# Mutations in a minibinder against competence protein TfoX

The target was competence protein TfoX from Pseudomonadota.

Target sequence: MDNEAIEEMFEAVSPISIRKMFGGKGIYRDGVIFALELRDEILLKADAETAPLFSAAGARQWTYEGKKGKPVLMPYWSVPDAALDDPDEMAKWARLACEAGFRTAKT

Starting binder sequence: MKEFEKIQKRVFKKFEKKLKKNGINPSEFYNLLKKEDYDAAMAFITGNIAEALEEGISEDELVEKLYKDFLEYLKDQ

Modelled complex:
């Protein structure tokens, strides 16, 4: 996704900053990362409070294979399908991601 | 997949050698990342390994890309 498309997707939490990071893009608000663009997919930050909401909405948690084949569960989740066609839903999930990012940065 | 894990280990080992060759202690690599960027950086690095496997990019070429991306990260901080 180009930066204009990312900015449009996250209009409800504007202004955002986009920085290249290891071949992908980190998406920040007020210096705090809250989303990723990874190979044309947006992933949203979650924490203990919001991860159950993403799971209930059918989102997929970013996972990679760690040592001895054990999965490593990352605090980044796909955008729920309902939000892809609904700007009000997208705004809700974007705000939740920003809140999770700010909570994580304070710890 | 055990094959992905083996490739990941080789790539990280080569990346550490690249860092050392350029005067960067591999243990300092993690200290040079912002704490809040750590999980994001790992997601991108593992995604780069998956892309290399899909597109047939050599491990050496991937390591050069990772090093370049790391320098860009530091520059933008």
């Amino acid at each position: 996704m180009d930066n204009e498309a990312i900015e449009e997707m996250f209009e409800a939490v504007s202004p955002i900053s986009i920085r290249k990071m290891f071949g992908g893009k980190g998406i920040y608000r007020d210096g705090v990362i809250f989303a990723l663009e990874l190979r044309d997919e947006i992933l949203l930050k979650a924490d203990a409070e919001t991860a159950p909401l993403f799971s209930a909405a059918g989102a997929r948690q970013w996972t990679y294979e760690g040592k001895k084949g054990k999965p490593v569960l990352m605090p980044y989740w796909s955008v729920p399908d309902a939000a892809l066609d609904d700007p009000d839903e997208m705004a809700k999930w974007a705000r939740l991601a920003c809140e999770a990012g700010f909570r994580t940065a304070k710890t | 997949m055990k094959e992905f894990e083996k490739i990941q280990k080789r790539v990280f080992k080569k990346f550490e050698k690249k860092l050392k060759k350029n005067g960067i202690n591999p243990s300092e690599f993690y200290n040079l990342l912002k704490k809040e960027d750590y999980d994001a950086a790992m997601a991108f690095i593992t995604g780069n390994i998956a892309e290399a496997l899909e597109e047939g990019i050599s491990e050496d070429e991937l390591v050069e890309k990772l090093y370049k991306d790391f320098l860009e990260y530091l520059k933008d901080q």

All structures and outcomes reported here were computed, and no affinity was measured.

## 1. F44Y

Following the binder mutation F44Y, predicted affinity decreased relative to the reference, the best design so far (here the starting binder). F44, in helix 3, had nestled among target M21, F22, G24, K25, L36 and L38. The mutant could not be placed reliably, but this largely nonpolar pocket plausibly had little room for an added hydroxyl.

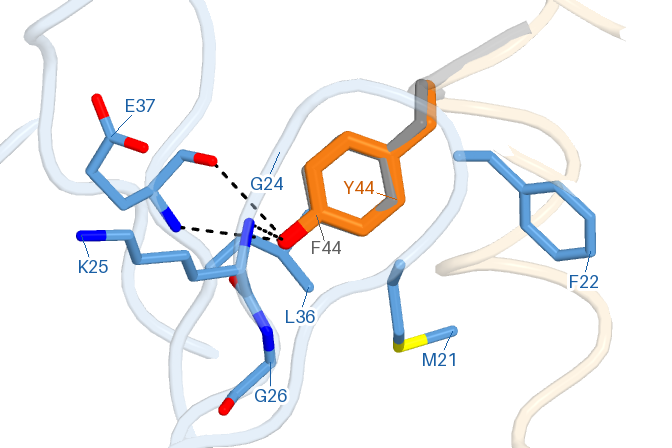
F44Y beside target M21, F22, G24, K25 and L36, with the old side chain gray, the new one orange and target residues blue. The close-ups each come from a single predicted structure, whose polar contacts are dashed; the text follows the consensus of the predictions, so the two can differ.

## 2. E5Q, K35H, M42F

Following E5Q, K35H and M42F, the binder was expected to hold the target about as tightly as the reference, which was retained. In helix 1, Q5 removed a like-charge pairing with target E65 but gave up contacts with target K67, K68 and G69. In helix 3, H35 lost a hydrogen bond to the target T107 backbone, while F42 settled against target Y64. Gains and losses may have cancelled.

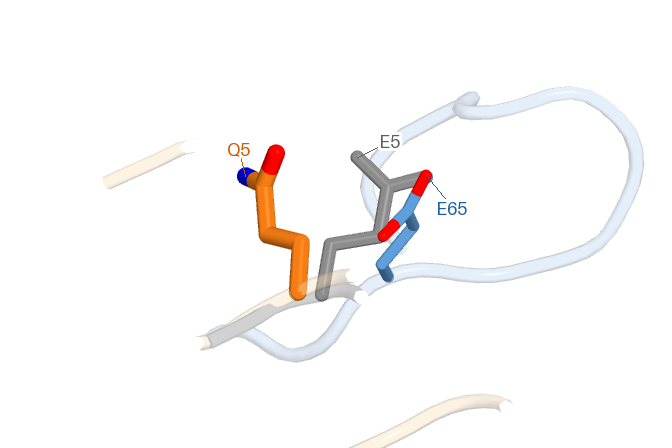
E5Q near target E65, with the old binder laid onto the new pose.

## 3. T46I

With T46I, the modelled complex seemed much more tightly bound, and this mutant became the reference. T46, in helix 3, had rested against target Y64, whereas isoleucine reached both Y64 and W62. Replacing a hydroxyl with hydrocarbon probably suited these aromatic rings. Binder Q8 also gained a hydrogen bond to the backbone of target E65.

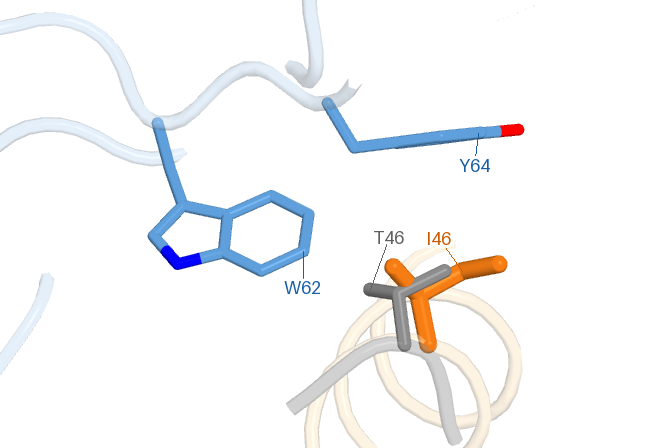
T46I beside target W62 and Y64.

## 4. D39S, A40I, I46L

The mutant combining D39S, A40I and I46L was predicted to come out far behind the reference. Within helix 3, S39 largely lost the aspartate's contacts with target M74 and P75, and L46 kept target Y64 but not W62. The bulkier I40 added target M21 and Y76 to its L36 contact, and the pose shifted. Crowding or lost packing could each have contributed.

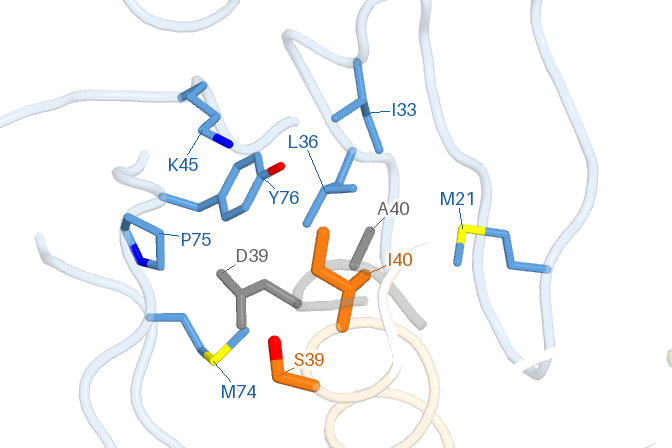
A40I and D39S near target M21, L36, M74, P75 and Y76.

## 5. E36V

For the binder carrying E36V, predicted association was strongly disfavored relative to the reference. E36, in helix 3, had only grazed target G31 and I33. Valine met target M21, but neighboring binder D37 lost its M21 contact and its hydrogen bond to target Y28, pairing instead with target K45. The new hydrophobic contact apparently did not offset this rearrangement.

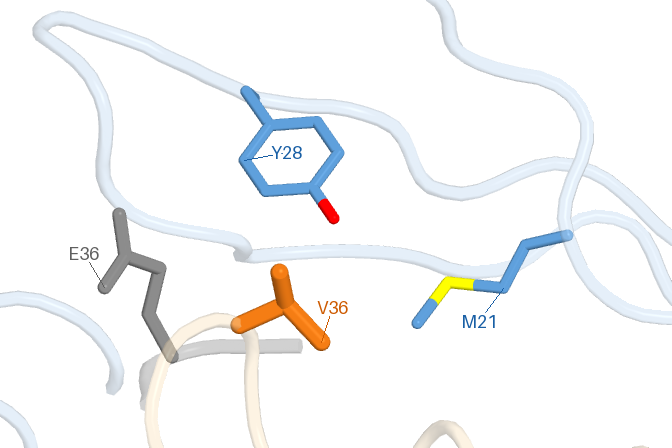
E36V near target M21 and Y28, with the old binder laid onto the new pose.

## 6. E5K, K34S

Predicted affinity following E5K and K34S fell far below that of the reference. Binder E5 had lain along target G66 and K67 and hydrogen-bonded to the K68 backbone; lysine traded these contacts for a salt bridge with target E65. S34, in a binder loop, removed a like-charge pairing with target R19. Both changes looked electrostatically attractive, so the lost grip on the target's G66–K68 stretch may have mattered more.

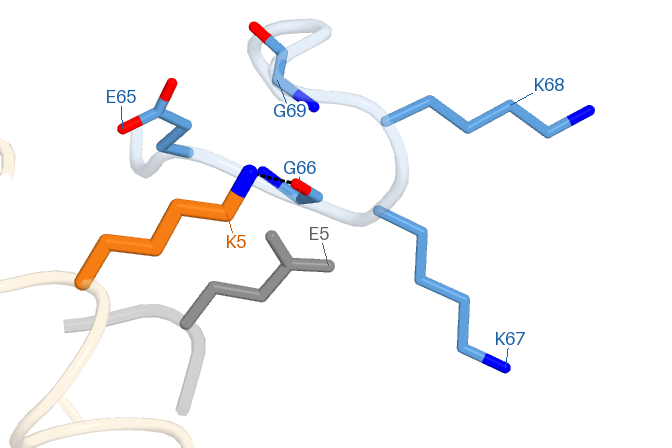
E5K beside target E65, G66, K67, K68 and G69.

## 7. A40Q

Following A40Q, the binder was expected to hold the target far less tightly than the reference. The methyl group of binder A40 had sat against target L36. No dependable pose emerged for the mutant, although a long polar side chain would plausibly fit poorly in this close, hydrophobic spot.

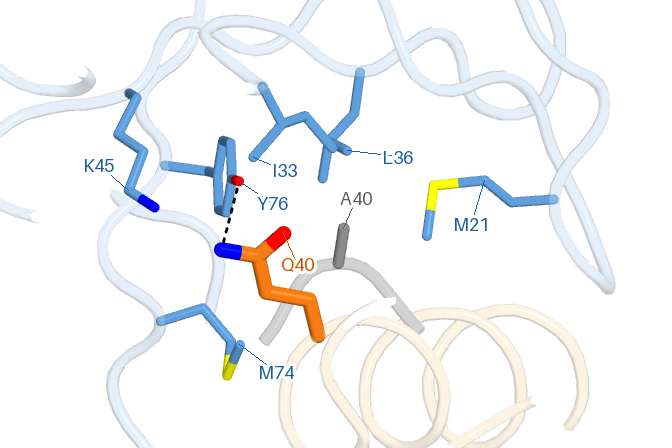
A40Q near target M21, I33, L36, M74 and Y76.

## 8. F44I, G47P, Q77L

With F44I, G47P and Q77L, the modelled complex seemed much more loosely bound than the reference. Binder I44 kept target M21, F22 and G24 but no longer reached K25, L36 or L38. P47 contacted target L38, W62 and R39, yet proline may have strained helix 3. The binder's terminal residue 77 remained marginal to target R19. An underfilled pocket and a distorted helix were both possible causes.

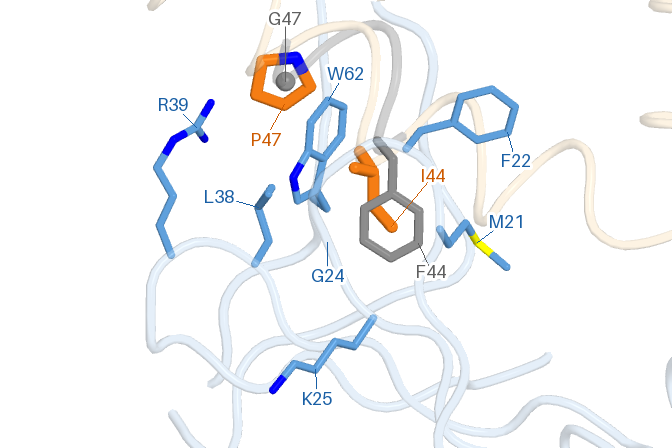
F44I and G47P near target M21, F22, L38, R39 and W62.

## 9. Y73D

The Y73D mutant was predicted to finish far behind the reference. Y73, in helix 4, had covered target M21 and made a backbone hydrogen bond with target R19. Aspartate only skimmed target K20, M21 and F22, and binder D37 lost its hold on target M21 and Y28. A short, charged side chain was probably a poor cover for methionine.

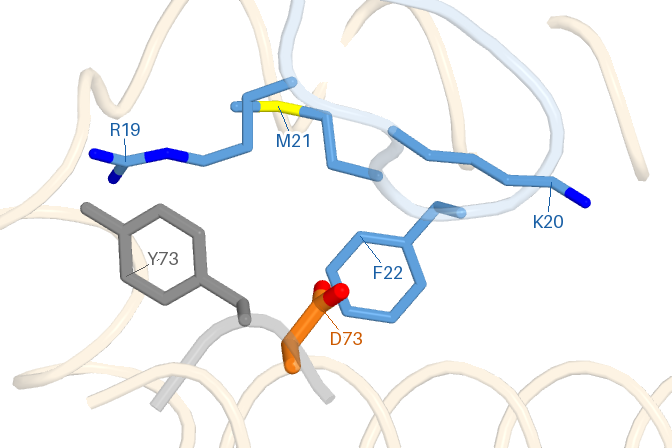
Y73D beside target R19, K20, M21 and F22.

## 10. F29L, E36Q, I45L

For the binder carrying F29L, E36Q and I45L, computed association was strongly disfavored relative to the reference. L29, in helix 2, nearly lost the phenylalanine's contact with target F22. Binder L45 kept its F22 contact, while binder A41 lost its own. Q36 stayed peripheral, near target I33 and K45. Disturbed packing around F22 may have contributed, though no mutation was isolated.

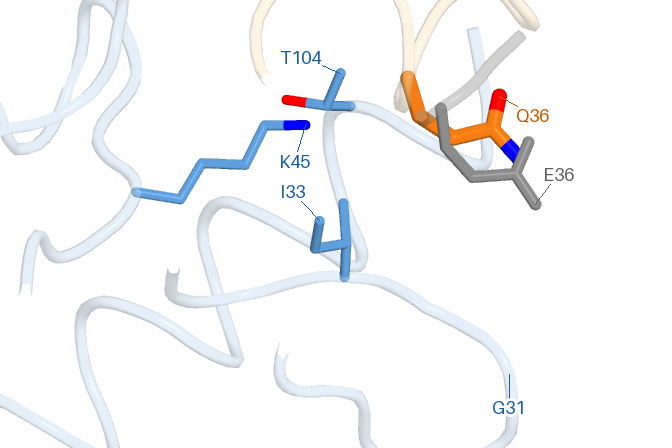
E36Q near target G31, I33, K45 and T104.

## 11. L33F, A43V, A50K

Predicted affinity following L33F, A43V and A50K increased, and this mutant became the reference. In helix 3, A43 had met only target W62, whereas valine also reached L36 and M74, plausibly filling a hydrophobic gap. The binder's loop residue F33 kept the leucine's contact with target F22, and K50 only brushed target W62, T63 and Y64. Binder K34 and K35 gained hydrogen bonds to the backbones of target G31 and A105, respectively. The gain could not be assigned to one mutation.

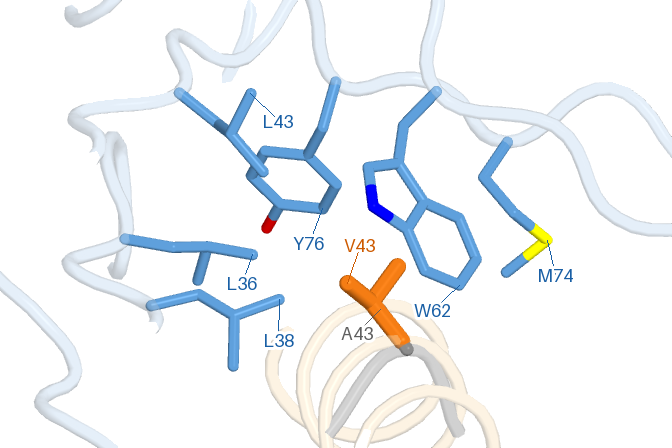
A43V among target L36, L38, L43, W62, M74 and Y76.

## 12. E36V

Following E36V, the binder was again expected to bind far less tightly than the reference. Binder E36 had by now come to rest against target A105. Valine met target M21 instead, and the hydrogen bonds from binder K34 and K35 to target G31 and A105 disappeared. Glutamate may have helped position the start of helix 3.

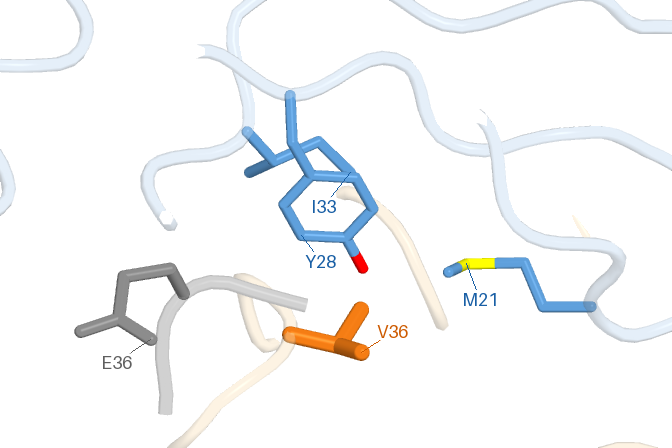
E36V near target M21, Y28 and I33, with the old binder laid onto the new pose.

## 13. E5K, A41S, V43A

With E5K, A41S and V43A, the modelled complex seemed far looser than the reference. Binder K5 lost the glutamate's hydrogen bond to the target K68 backbone. The more polar S41 gave up target F22, as did binder F33. Returning to A43 kept target W62 but released L36 and M74. Reduced hydrophobic packing was a likely contributor, although the three effects were not separated.

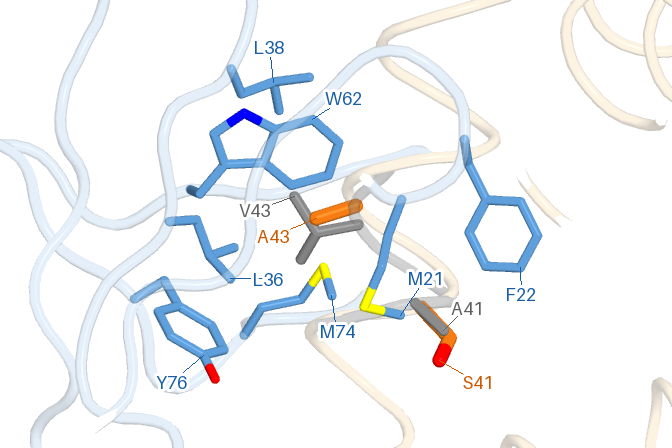
V43A and A41S near target M21, F22, L36, W62 and M74.

## 14. E36V, G47A

The mutant with E36V and G47A was predicted to come out behind the reference. Binder V36 moved from target A105 to I33 and T104, and binder K34 and K35 lost their hydrogen bonds to the target backbone. A47 reached target L38, which glycine had not. The deficit was smaller than with E36V alone, suggesting that alanine partly compensated.

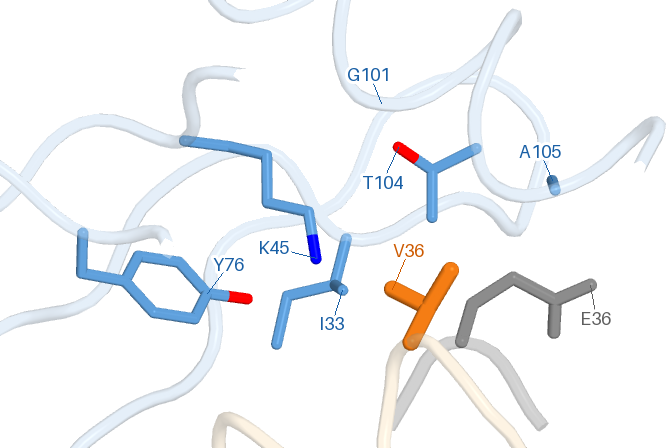
E36V near target I33, K45, T104 and A105.

## 15. G47A, E51R

For the binder carrying G47A and E51R, predicted association was favored over the reference, which this mutant replaced. Binder A47 again rested against target L38, and alanine generally stabilizes a helix better than glycine. R51, further along helix 3, stayed against target R39 but turned a salt bridge into a like-charge pairing, which offered no evident explanation for a gain. Alanine was the more plausible contributor, although neither mutation was tried alone.

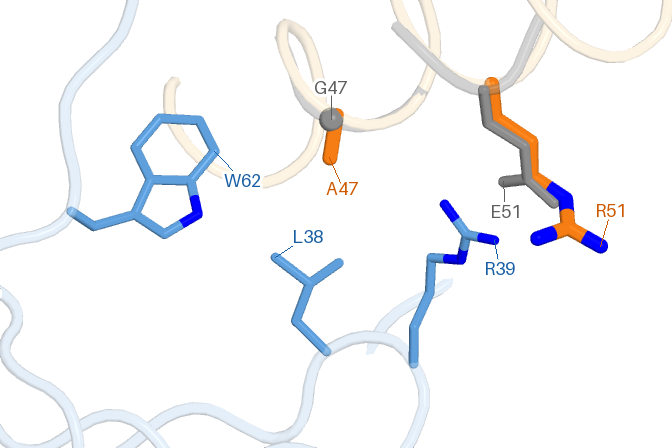
E51R and G47A beside target L38, R39 and W62.

## 16. A40G, F44L, Y67F

Predicted affinity following A40G, F44L and Y67F decreased relative to the reference. Binder G40 largely lost the alanine's contacts with target L36 and Y76. L44 kept target M21, G24, L36 and L38 but not F22 or K25. Residue 67, in helix 4, had no consistent target contact in either form. The smaller residues at 40 and 44 probably left the core underfilled.

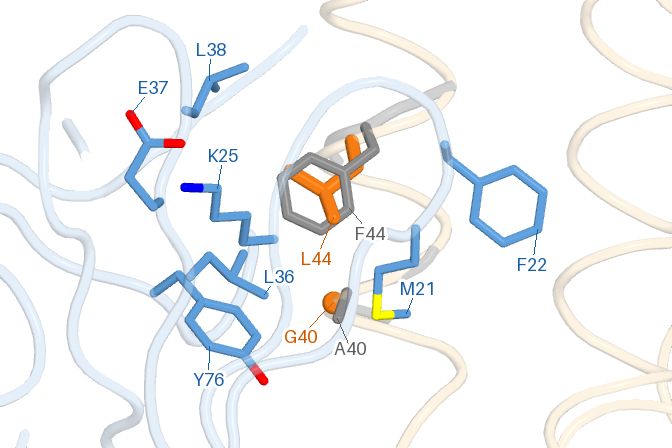
F44L and A40G near target M21, F22, L36, L38 and Y76.

## 17. Q8K, E36V, F44L

Following Q8K, E36V and F44L, the binder was expected to bind much less tightly than the reference. K8, in helix 1, stayed against target Y64 but lost the glutamine's hydrogen bond to the E65 backbone. Binder V36 left target A105, and L44 again missed target F22 and K25. These losses at separate sites may have added up.

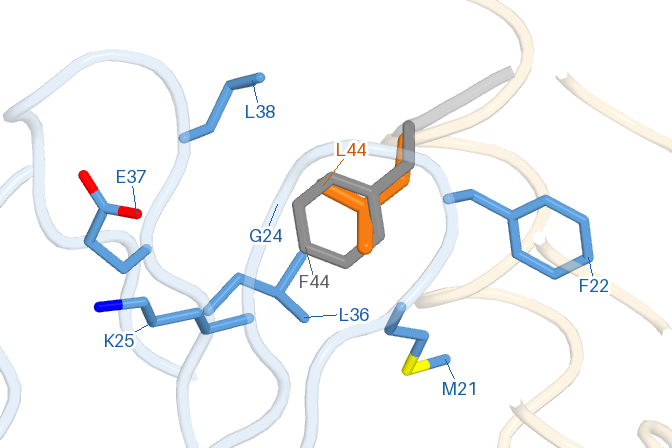
F44L among target M21, F22, G24, K25, L36 and L38.

## 18. N48Q, F70Y, Y73V

With N48Q, F70Y and Y73V, the modelled complex seemed more loosely bound than the reference. Binder Q48 still hydrogen-bonded to the target F22 backbone, and in helix 4, Y70 and V73 still met target F22 and M21, respectively. These preserved contacts did not explain the decline, though binder K34, K35 and D37 lost interactions elsewhere.

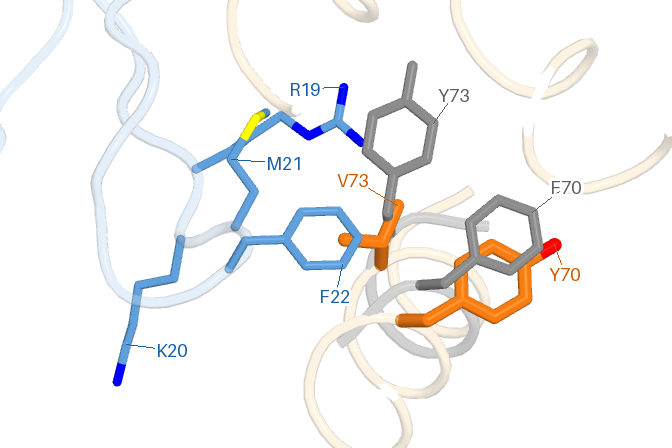
Y73V and F70Y beside target R19, K20, M21 and F22.

## 19. A40G, F44L

The mutant with A40G and F44L was predicted to fall behind the reference. As before, binder G40 scarcely reached target L36 and Y76, and L44 lacked target F22 and K25. Binder N48 also lost its hydrogen bond to the F22 backbone. The outcome resembled that of mutant 16, implying that Y67F had mattered little there.

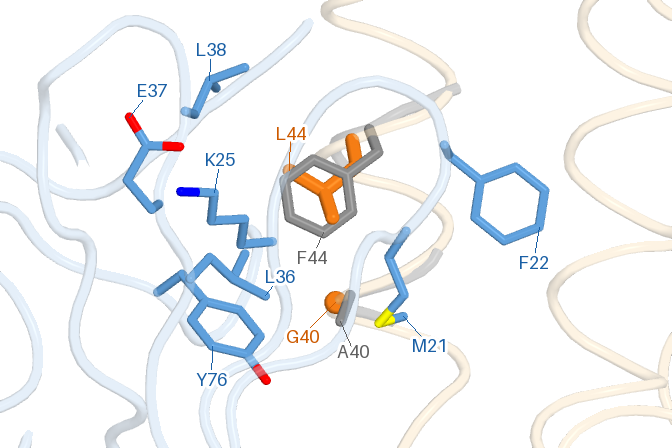
F44L and A40G beside target M21, F22, K25, L36 and Y76.

## Resulting design and target preferences

The best design was mutant 15, which carried L33F, A43V, T46I, G47A, A50K and E51R. It had a confidently modelled interface and was predicted to bind far better than the starting binder.

Final binder sequence: MKEFEKIQKRVFKKFEKKLKKNGINPSEFYNLFKKEDYDAAMVFIIANIKRALEEGISEDELVEKLYKDFLEYLKDQ

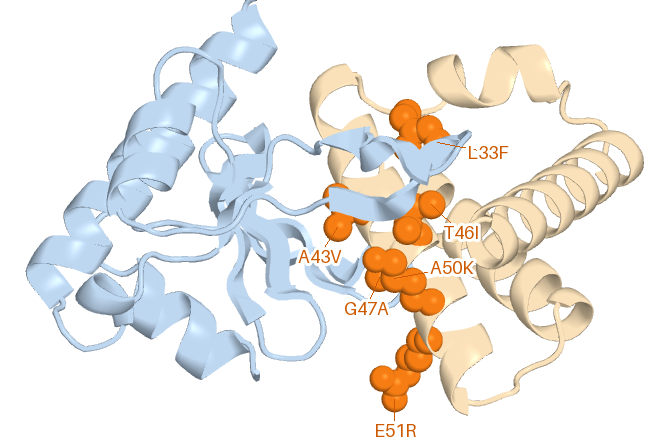
The whole final complex, with the target pale blue, the binder pale orange and side chains that differ from the start as orange spheres.

The predictions favored a closely fitted hydrophobic face on binder helix 3. Phenylalanine at 44 filled the pocket between target M21, F22, L36 and L38, and isoleucine at 46, the only mutation to improve the prediction on its own, spanned target W62 and Y64. Alanine suited position 40, while V43 and A47 appeared useful but were tried only in combinations. Binder F33, A41, I45 and F70 gathered nonpolar side chains around target F22, and Y73 covered target M21.

At the rim, the favored designs kept E36, along with hydrogen bonds from binder D37 to target Y28 and from binder E5, Q8, K34, K35 and N48 to the target backbone.

The predictions argued against tyrosine at binder position 44, glutamine at 40, valine at 36 and aspartate at 73. Combinations that shrank residue 44, resized residue 40 or placed lysine at 5 also fared worse. Overall, they favored filling small hydrophobic gaps while preserving the surrounding hydrogen bonds, and charge pairing alone was a poor guide.